Interviewer: The target is a redoxin domain-containing protein from Gemmatimonadota.

Its sequence is: MALDRGDDHGRGRADRDLALGPEPGAGRGGRTARRSGGRGVRGLWRWALPLAAVPVLALLYWGLGQDQRRLPSALEGREAPAFRLANLYNPSDSVSLSDFEGKVVVLNYWASWCIPCIAEHPVLVRLRETYDPEEVALIGVLFQDRPENGMRFIEELGGEWPLVTDPGSLTAIEYGVYGVPETYFIGADGVVALRHDLAVTWELVERNVDSLIVVRDAAGPAGS

The starting nanobody is: EVQLLESGGGEVQPGGSLRLSCAASGFTLSLNFMSWYRQAPGKQREWVSTIKMIYKKRYAESVKGRFTISRDNAKNTLYLQMSSLRAEDTAVYYCAKINLANLDYYSDVDAADYWGQGTLVTVKP

Folding the sequences together gives this model.
């Protein structure tokens, strides 16, 4: 690579008021022959510590970039965590993931305080109305909300599918749910196909649910 | 195949109690509206109670306060707890699954798509 001698000589870009000068005898070595330009090796030495940090910061930035780019959920491609949760309207009634064995499961985390949950709710209603619940089970998990508030949300917006509470957010933790809405698409084999951490659209629901039904049908009857 | 099997019927004295059960197979109770109907001798079948998917319960006025509908998802079983029974409650009681197309009028007899064979409840005079 032929680099032109585009020497950046602006010293205004760096302060030199750091308390580095205390080294007795340091800082005078720059008077030996200067090759070209007066900004010889002496100027470079005062930047050695910041420049040595650059590779470390670059590695950290690269590592943070990996972390900041949210990886797909650790559960995609893995068996969905089991749960047994109390029904929102009747705490003595429980709903377990195993109740829906052999069905495509759409597991939706929501809350009454969640504005995007309001926006996606008509899509969930359409999902319930479009698919046979014996093939596709929609389950709603109330996230970090009082049951009374969740009930009011459903009374105002409608909805006819199992709704459960998640005390202490224990299942949200297992599913890696940190906020709402989040929707898990689980195949009939119990394996998580997709985690969607934004409000669902009809196109997304239809594409994923139809695909999972096709996969189930291609595998044959459950347990054969 | 969808099957509904009622049990728990029998004879009781006025003011007595019975618990009817309906074992369901071939479908998931919690994903459907489930109802009880009854048919007294010489009368038309009438709606008694419905439990919705969200576990909300509805009752005919004649049984409100005396009957309690419930379900057990683990056993896929529907229940009707009857108390303060009267001679007028004598009937064959039917467990029914409501057609998903008919949820808006679940109390109509025509709303159901599958029926059990029924269990007789007799309240002696």
């Amino acid at each position: 690579m032929a680099l032109d001698r585009g020497d950046d000589h602006g010293r205004g870009r760096a302060d030199r008021d750091l308390a580095l000068g205390p080294e007795p005898g340091a800082g005078r070595g720059g008077r030996t022959a200067r090759r070209s330009g007066g900004r010889g090796v002496r100027g470079l030495w005062r930047w050695a510590l910041p420049l040595a940090a650059v590779p470390v910061l670059a590695l950290l930035y690269w590592g943070l970039g990996q972390d900041q780019r949210r990886l797909p959920s650790a559960l995609e491609g893995r068996e969905a965590p089991a749960f047994r949760l109390a029904n929102l309207y009747n705490p003595s009634d429980s709903v377990s993931l195993s109740d829906f064995e052999g069905k495509v499961v759409v597991l939706n985390y929501w809350a009454s305080w969640c504005i995007p949950c309001i926006a996606e709710h008509p899509v969930l209603v359409r999902l319930r109305e479009t698919y046979d619940p014996e093939e596709v089970a929609l389950i709603g998990v109330l996230f970090q909300d009082r049951p009374e508030n969740g009930m009011r949300f459903i009374e105002e917006l409608g909805g006819e599918w199992p709704l459960v509470t998640d005390p202490g957010s224990l299942t949200a933790i297992e599913y890696g749910v940190y906020g709402v809405p989040e929707t898990y698409f689980i195949g009939a084999d119990g394996v998580v196909a997709l985690r969607h951490d934004l409000a669902v659209t009809w196109e997304l629901v239809e594409r994923n649910v139809d695909s999972l039904i096709v996969v189930r049908d291609a595998a044959g009857p459950a347990g054969s | 195949e969808v099957q509904l099997l009622e049990s728990g019927g029998g004879e009781v004295q006025p003011g007595g109690s019975l618990r009817l059960s309906c074992a369901a197979s071939g479908f998931t109770l919690s994903l459907n509206f489930m109802s009880w109907y009854r048919q007294a001798p010489g009368k038309q079948r009438e709606w008694v109670s419905t439990i919705k998917m969200i576990y909300k319960k509805r009752y005919a006025e004649s049984v409100k306060g005396r009957f309690t509908i419930s379900r057990d998802n683990a056993k896929n079983t529907l229940y009707l707890q009857m108390s303060s029974l009267r001679a007028e409650d004598t009937a064959v009681y039917y467990c029914a699954k409501i057609n998903l197309a008919n949820l808006d009028y679940y109390s109509d007899v025509d709303a159901a798509d599958y029926w059990g064979q029924g269990t007789l409840v007799t309240v002696k005079p």

All structures and binding outcomes here are computed predictions, not measurements. What does the first trial, Phe33Trp, do?

Designer: The modelled interaction gets weaker. Phe33, in the binder's CDR1 loop, rests against target Glu160, and with tryptophan no reliable pose emerges. The larger ring may not fit there. The starting design remains the parent, the one that receives the next edit.

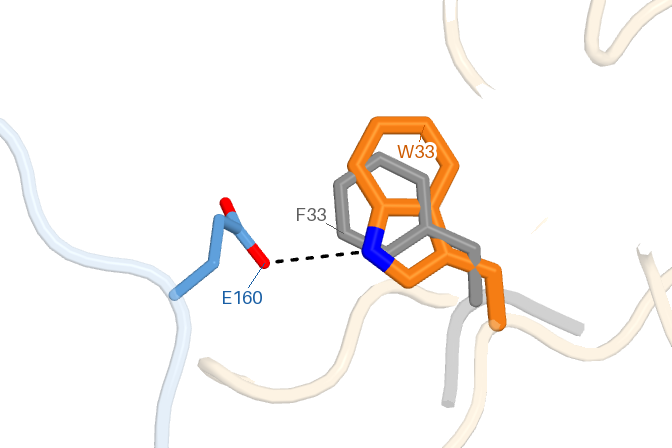
Phe33Trp beside target Glu160, with the old side chain in gray, the new one in orange and the target in blue. In every panel, a dashed line is a polar contact in that particular model; the discussion ignores those that don't recur across predictions.

Interviewer: What about Leu100Tyr, in CDR3?

Designer: It outperforms the parent in silico and is kept. Leucine touches target Pro133, while tyrosine also reaches Tyr131 and Asp132, so the longer reach plausibly helps. Elsewhere, binder Met53 gains a backbone hydrogen bond to target Glu160, although the binder's framework loses Arg71's salt bridge to target Asp93 and Asn73's hydrogen bond to the backbone of target Ser94.

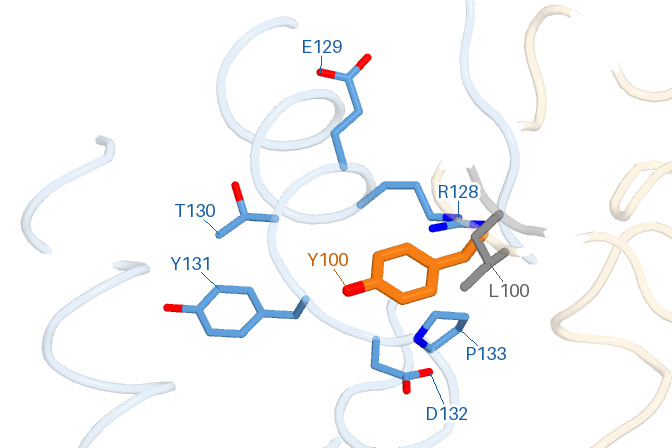
Leu100Tyr with the target stretch from Arg128 to Pro133.

Interviewer: How does Phe27Arg + Ser30Trp, in CDR1, fare?

Designer: The modelled interface deteriorates sharply. In the parent, Phe27 lies against target Glu134, and Ser30 only grazes target Phe100 and Pro162. The variant cannot be placed with confidence, and neither edit can be blamed separately. Both are dropped.

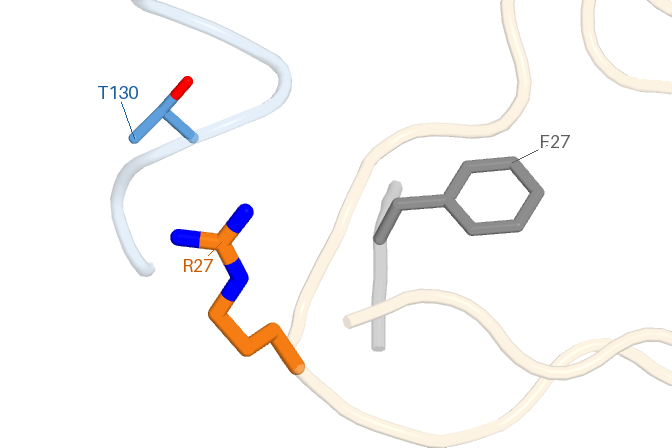
Phe27Arg with target Thr130, the parent overlaid on the variant's pose.

Interviewer: And Ile54Ser, in CDR2?

Designer: The modelled interaction gets stronger, so serine stays. Isoleucine leans on target Tyr89 and Glu160. Serine keeps the Tyr89 contact and forms side-chain and backbone hydrogen bonds with Glu160, suggesting that a small polar residue suits this acidic spot. Binder Lys56 gains a salt bridge to the same glutamate, while binder Met53 loses its backbone bond there. The lost framework bonds from Arg71 and Asn73 return.

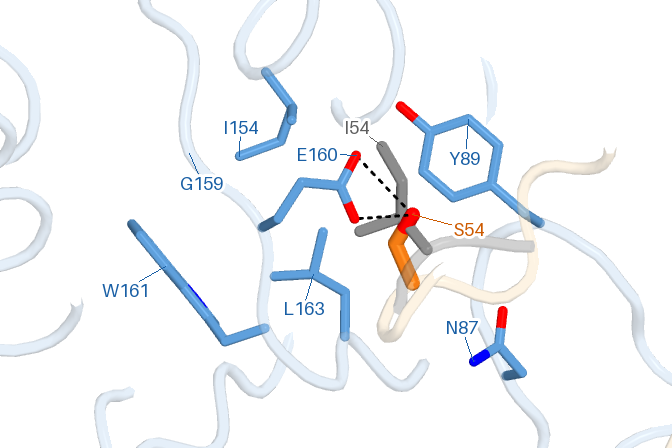
Ile54Ser among target residues including Asn87, Tyr89, Glu160 and Trp161.

Interviewer: What happens with Leu31Gly + Tyr55Gly?

Designer: It underperforms badly in silico and is discarded. In CDR1, Leu31 nestles among target Phe100, Lys103, Pro133, Ala137 and Pro162. In CDR2, Tyr55 hydrogen-bonds to target Asn90 and lies against it and Asp93. With both replaced, the binder sits differently: its Gly31 skims target Asn87 and Tyr89, and its Gly55 holds no lasting contact. Lost packing is a likely cause, but this trial cannot separate the edits.

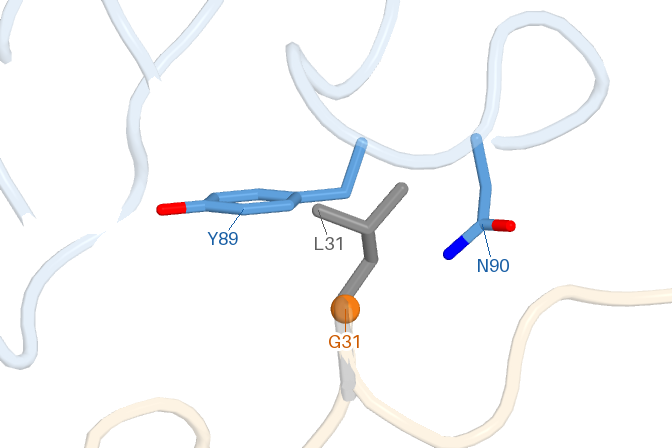
Leu31Gly with target Tyr89 and Asn90, the parent overlaid on the variant's pose.

Interviewer: What does Thr28Pro do in CDR1?

Designer: The modelled interaction becomes far weaker, and the parent stands. Thr28 makes a backbone hydrogen bond to target Glu134, whereas the proline variant has no dependable pose. Proline lacks a backbone amide hydrogen and restricts loop shape, either of which could disrupt that bond.

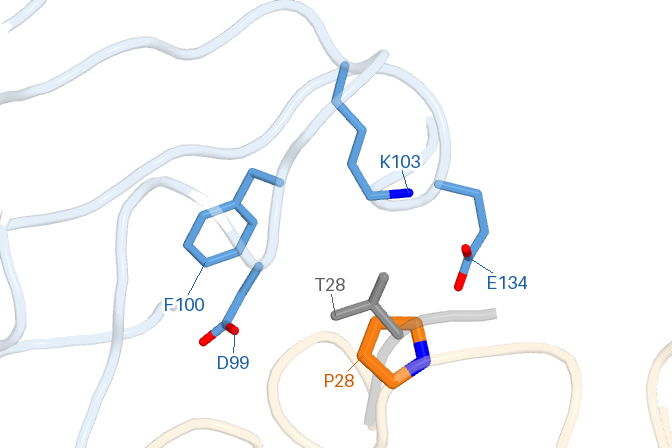
Thr28Pro with target Asp99, Phe100, Lys103 and Glu134.

Interviewer: How about Ser54Arg?

Designer: The modelled interface deteriorates severely, so serine remains. Its contact with target Tyr89 and hydrogen bonds to Glu160 give way to an uncertain placement of the binder. Arginine might seem a natural partner for glutamate, but serine beats both it and isoleucine, which suggests that small size matters more here than opposite charge.

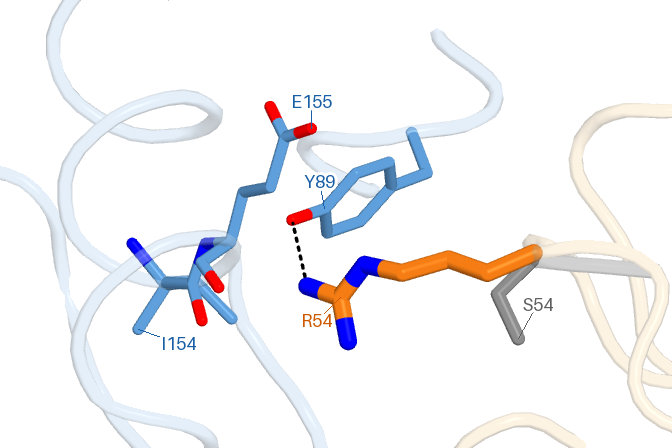
Ser54Arg with target Tyr89, Ile154 and Glu155, the parent overlaid on the variant's pose.

Interviewer: And Asn32Lys, in CDR1?

Designer: This one underperforms the parent in silico and is not kept. Asparagine hydrogen-bonds to target Glu134. Lysine lies against that residue and forms salt bridges with it and target Asp132. Those contacts look favorable and do not explain the result, though stripping water from charged groups can cost more than pairing them returns.

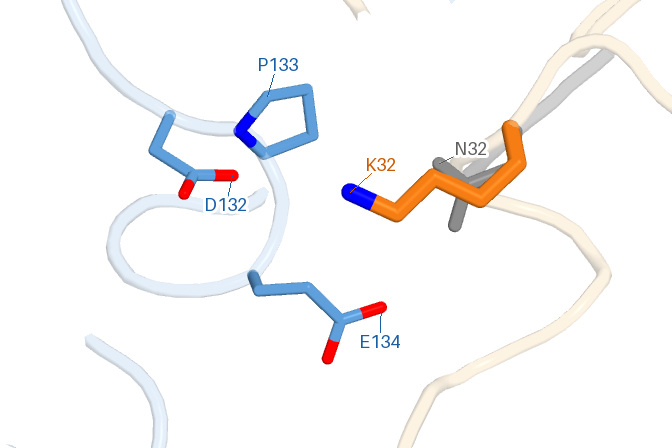
Asn32Lys with target Asp132, Pro133 and Glu134.

Interviewer: What comes of Phe27Tyr?

Designer: The modelled interaction is essentially unchanged, and the parent is retained. Either ring rests on target Glu134, so the added hydroxyl appears to offer little. Binder Met53 picks up a contact with target Pro133, without evident benefit.

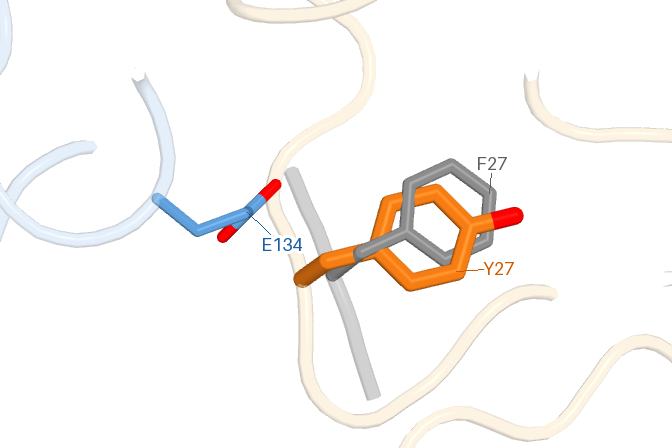
Phe27Tyr beside target Glu134.

Interviewer: How does Met53Phe, in CDR2, fare?

Designer: It underperforms by a wide margin in silico and is dropped. Methionine fits against target Glu160 and Trp161, but phenylalanine yields no trustworthy pose. A flexible, unbranched chain may follow this surface in a way that a rigid ring cannot.

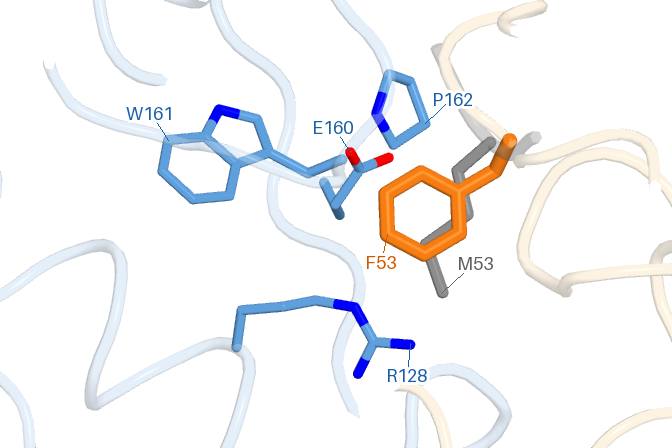
Met53Phe with target Arg128, Glu160, Trp161 and Pro162.

Interviewer: What about Tyr55Gly alone?

Designer: The modelled interface improves, and this becomes the parent. Tyrosine's hydrogen bond and packing are gone, leaving glycine to brush target Asn87, Tyr89, Asn90 and Asp93, while binder Arg71 now presses against Asp93. Removing the ring may let the loop and framework settle better. This also points to Leu31Gly, alone or in combination, as the damaging part of the earlier pair.

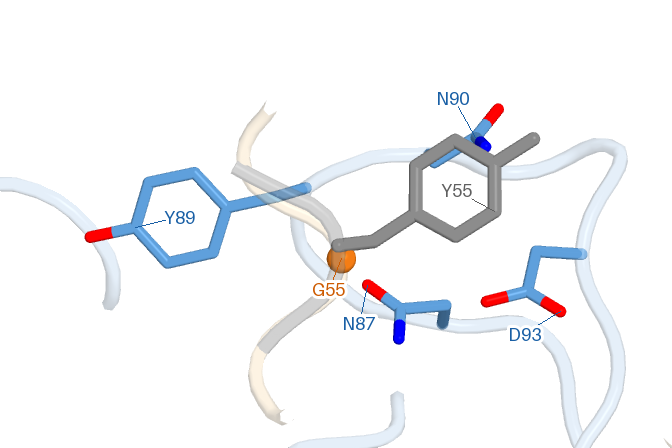
Tyr55Gly with target Asn87, Tyr89, Asn90 and Asp93.

Interviewer: And Ser30Gly?

Designer: It performs about level with the parent in silico and is not adopted. Serine only grazes target Phe100 and Pro162, and glycine just Pro162, so there seems little to lose. Binder Thr28 gains a hydrogen bond to target Lys103, and binder Met53 a contact with target Pro133, to no net effect.

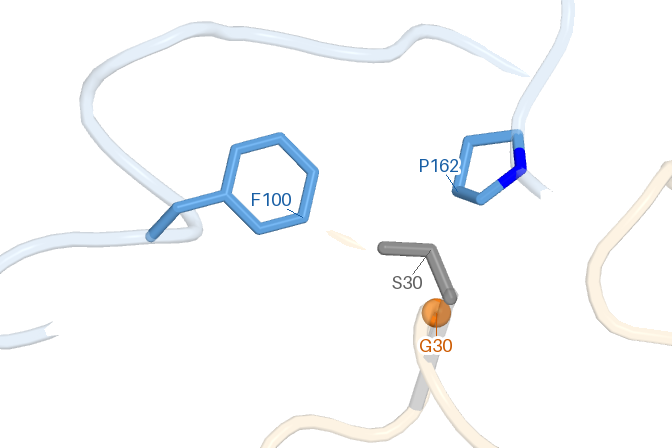
Ser30Gly with target Phe100 and Pro162.

Interviewer: What does Phe33Asn do?

Designer: The modelled interface holds steady, and the parent keeps phenylalanine. Asparagine scarcely reaches target Glu160, where the ring rests. Around that glutamate, the binder gains a backbone hydrogen bond from Met53 and packing from Leu103, but loses the Lys56 salt bridge. These shifts may cancel out, so the position seems to tolerate shrinking better than growing.

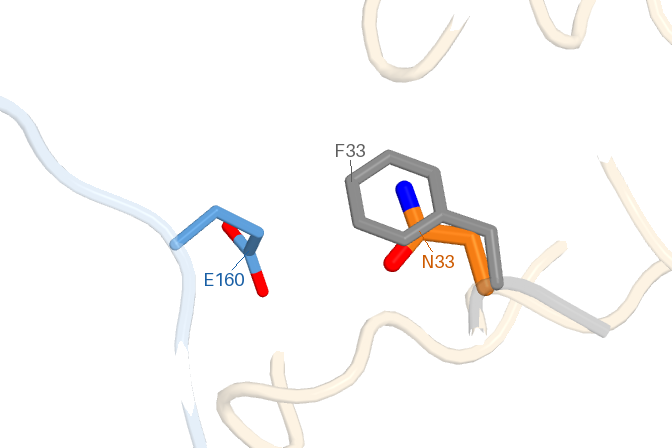
Phe33Asn beside target Glu160.

Interviewer: What happens with Phe27His + Tyr100Lys?

Designer: The modelled interaction gets stronger, and both edits are carried forward. Binder position 27 makes only glancing contact with target Glu134 before and after, while position 100 shifts from target Pro133 to Asp132. At target Glu160, binder Met53 gains a backbone hydrogen bond and binder Lys56 loses its salt bridge. The new lysine may suit its acidic surroundings, although it shows no salt bridge and neither edit can take the credit alone.

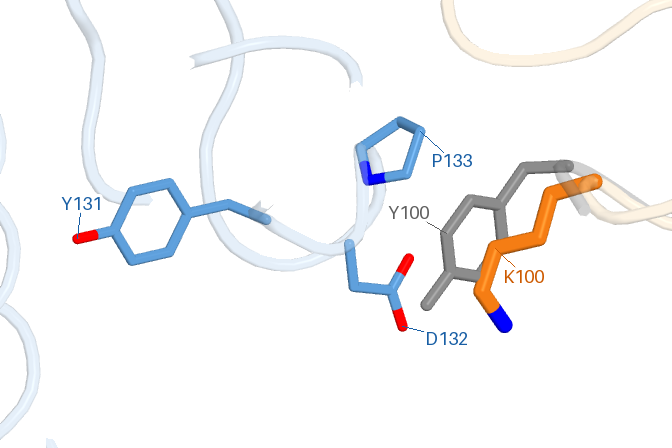
Tyr100Lys with target Tyr131, Asp132 and Pro133.

Interviewer: How about Thr28Val + Lys56Val?

Designer: The modelled interface deteriorates greatly, so neither is kept. In the parent, Thr28 touches target Phe100 and makes its backbone bond to Glu134. Lys56, in CDR2, lies along target Tyr89 and forms a salt bridge with Glu155. The variant has no convincing pose. The valines remove a hydroxyl and a positive charge, and either loss could matter.

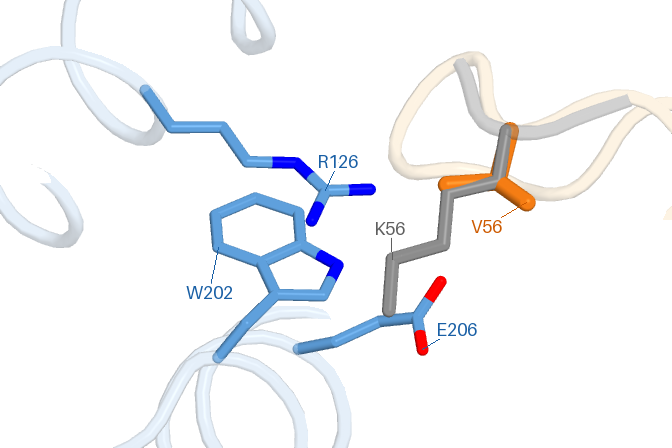
Lys56Val with target Arg126, Trp202 and Glu206, the parent overlaid on the variant's pose.

Interviewer: Which design ranks highest overall?

Designer: The one carrying Phe27His + Ile54Ser + Tyr55Gly + Leu100Lys relative to the start, which it far outperforms in silico, with a confidently predicted interface.

Its sequence is: EVQLLESGGGEVQPGGSLRLSCAASGHTLSLNFMSWYRQAPGKQREWVSTIKMSGKKRYAESVKGRFTISRDNAKNTLYLQMSSLRAEDTAVYYCAKINKANLDYYSDVDAADYWGQGTLVTVKP

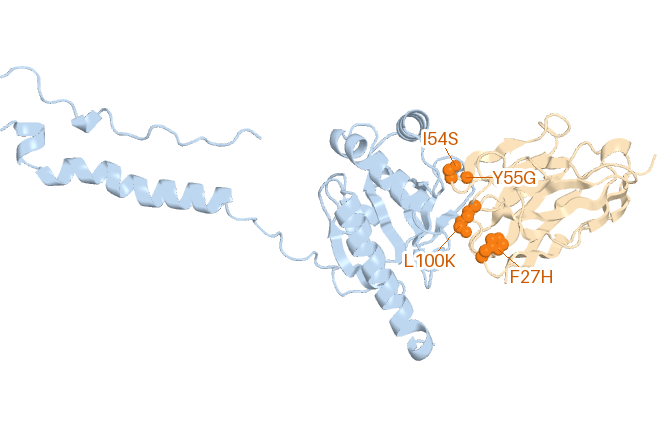
The whole final complex, with the target in pale blue, the binder in pale orange and the side chains that differ from the start as orange spheres.

Interviewer: So what does this target want from a binder?

Designer: The predictions favor a hydrophobic anchor surrounded by polar contacts to the target's acidic loops. In CDR1, that anchor is Leu31, set among target Phe100, Lys103, Pro133, Ala137 and Pro162. Beside it, binder Thr28 and Asn32 hydrogen-bond to target Glu134.

In CDR2, they favor flexible Met53 against target Pro133, Glu160 and Trp161, and small, polar Ser54 bonding to target Asn87 and Glu160. Glycine is preferred over tyrosine at binder position 55, and the long, positive Lys56 reaches Glu155 on a target helix. The framework contributes too, through Arg71 and Asn73 around target Asp93.

At binder position 100, the favored designs have a long side chain with a polar end: tyrosine, or lysine when paired with His27. The binder also tolerates tyrosine at 27, glycine at 30 and asparagine at 33.

The predictions disfavor bulkier residues at binder positions 33, 53 and 54, proline at 28 and lysine at 32. Paired edits also caution against stripping Leu31, combining Arg27 with Trp30, or putting valines at 28 and 56. Although the site is acidic, added positive charge is not enough, and it appears to be accepted only where the side chain fits.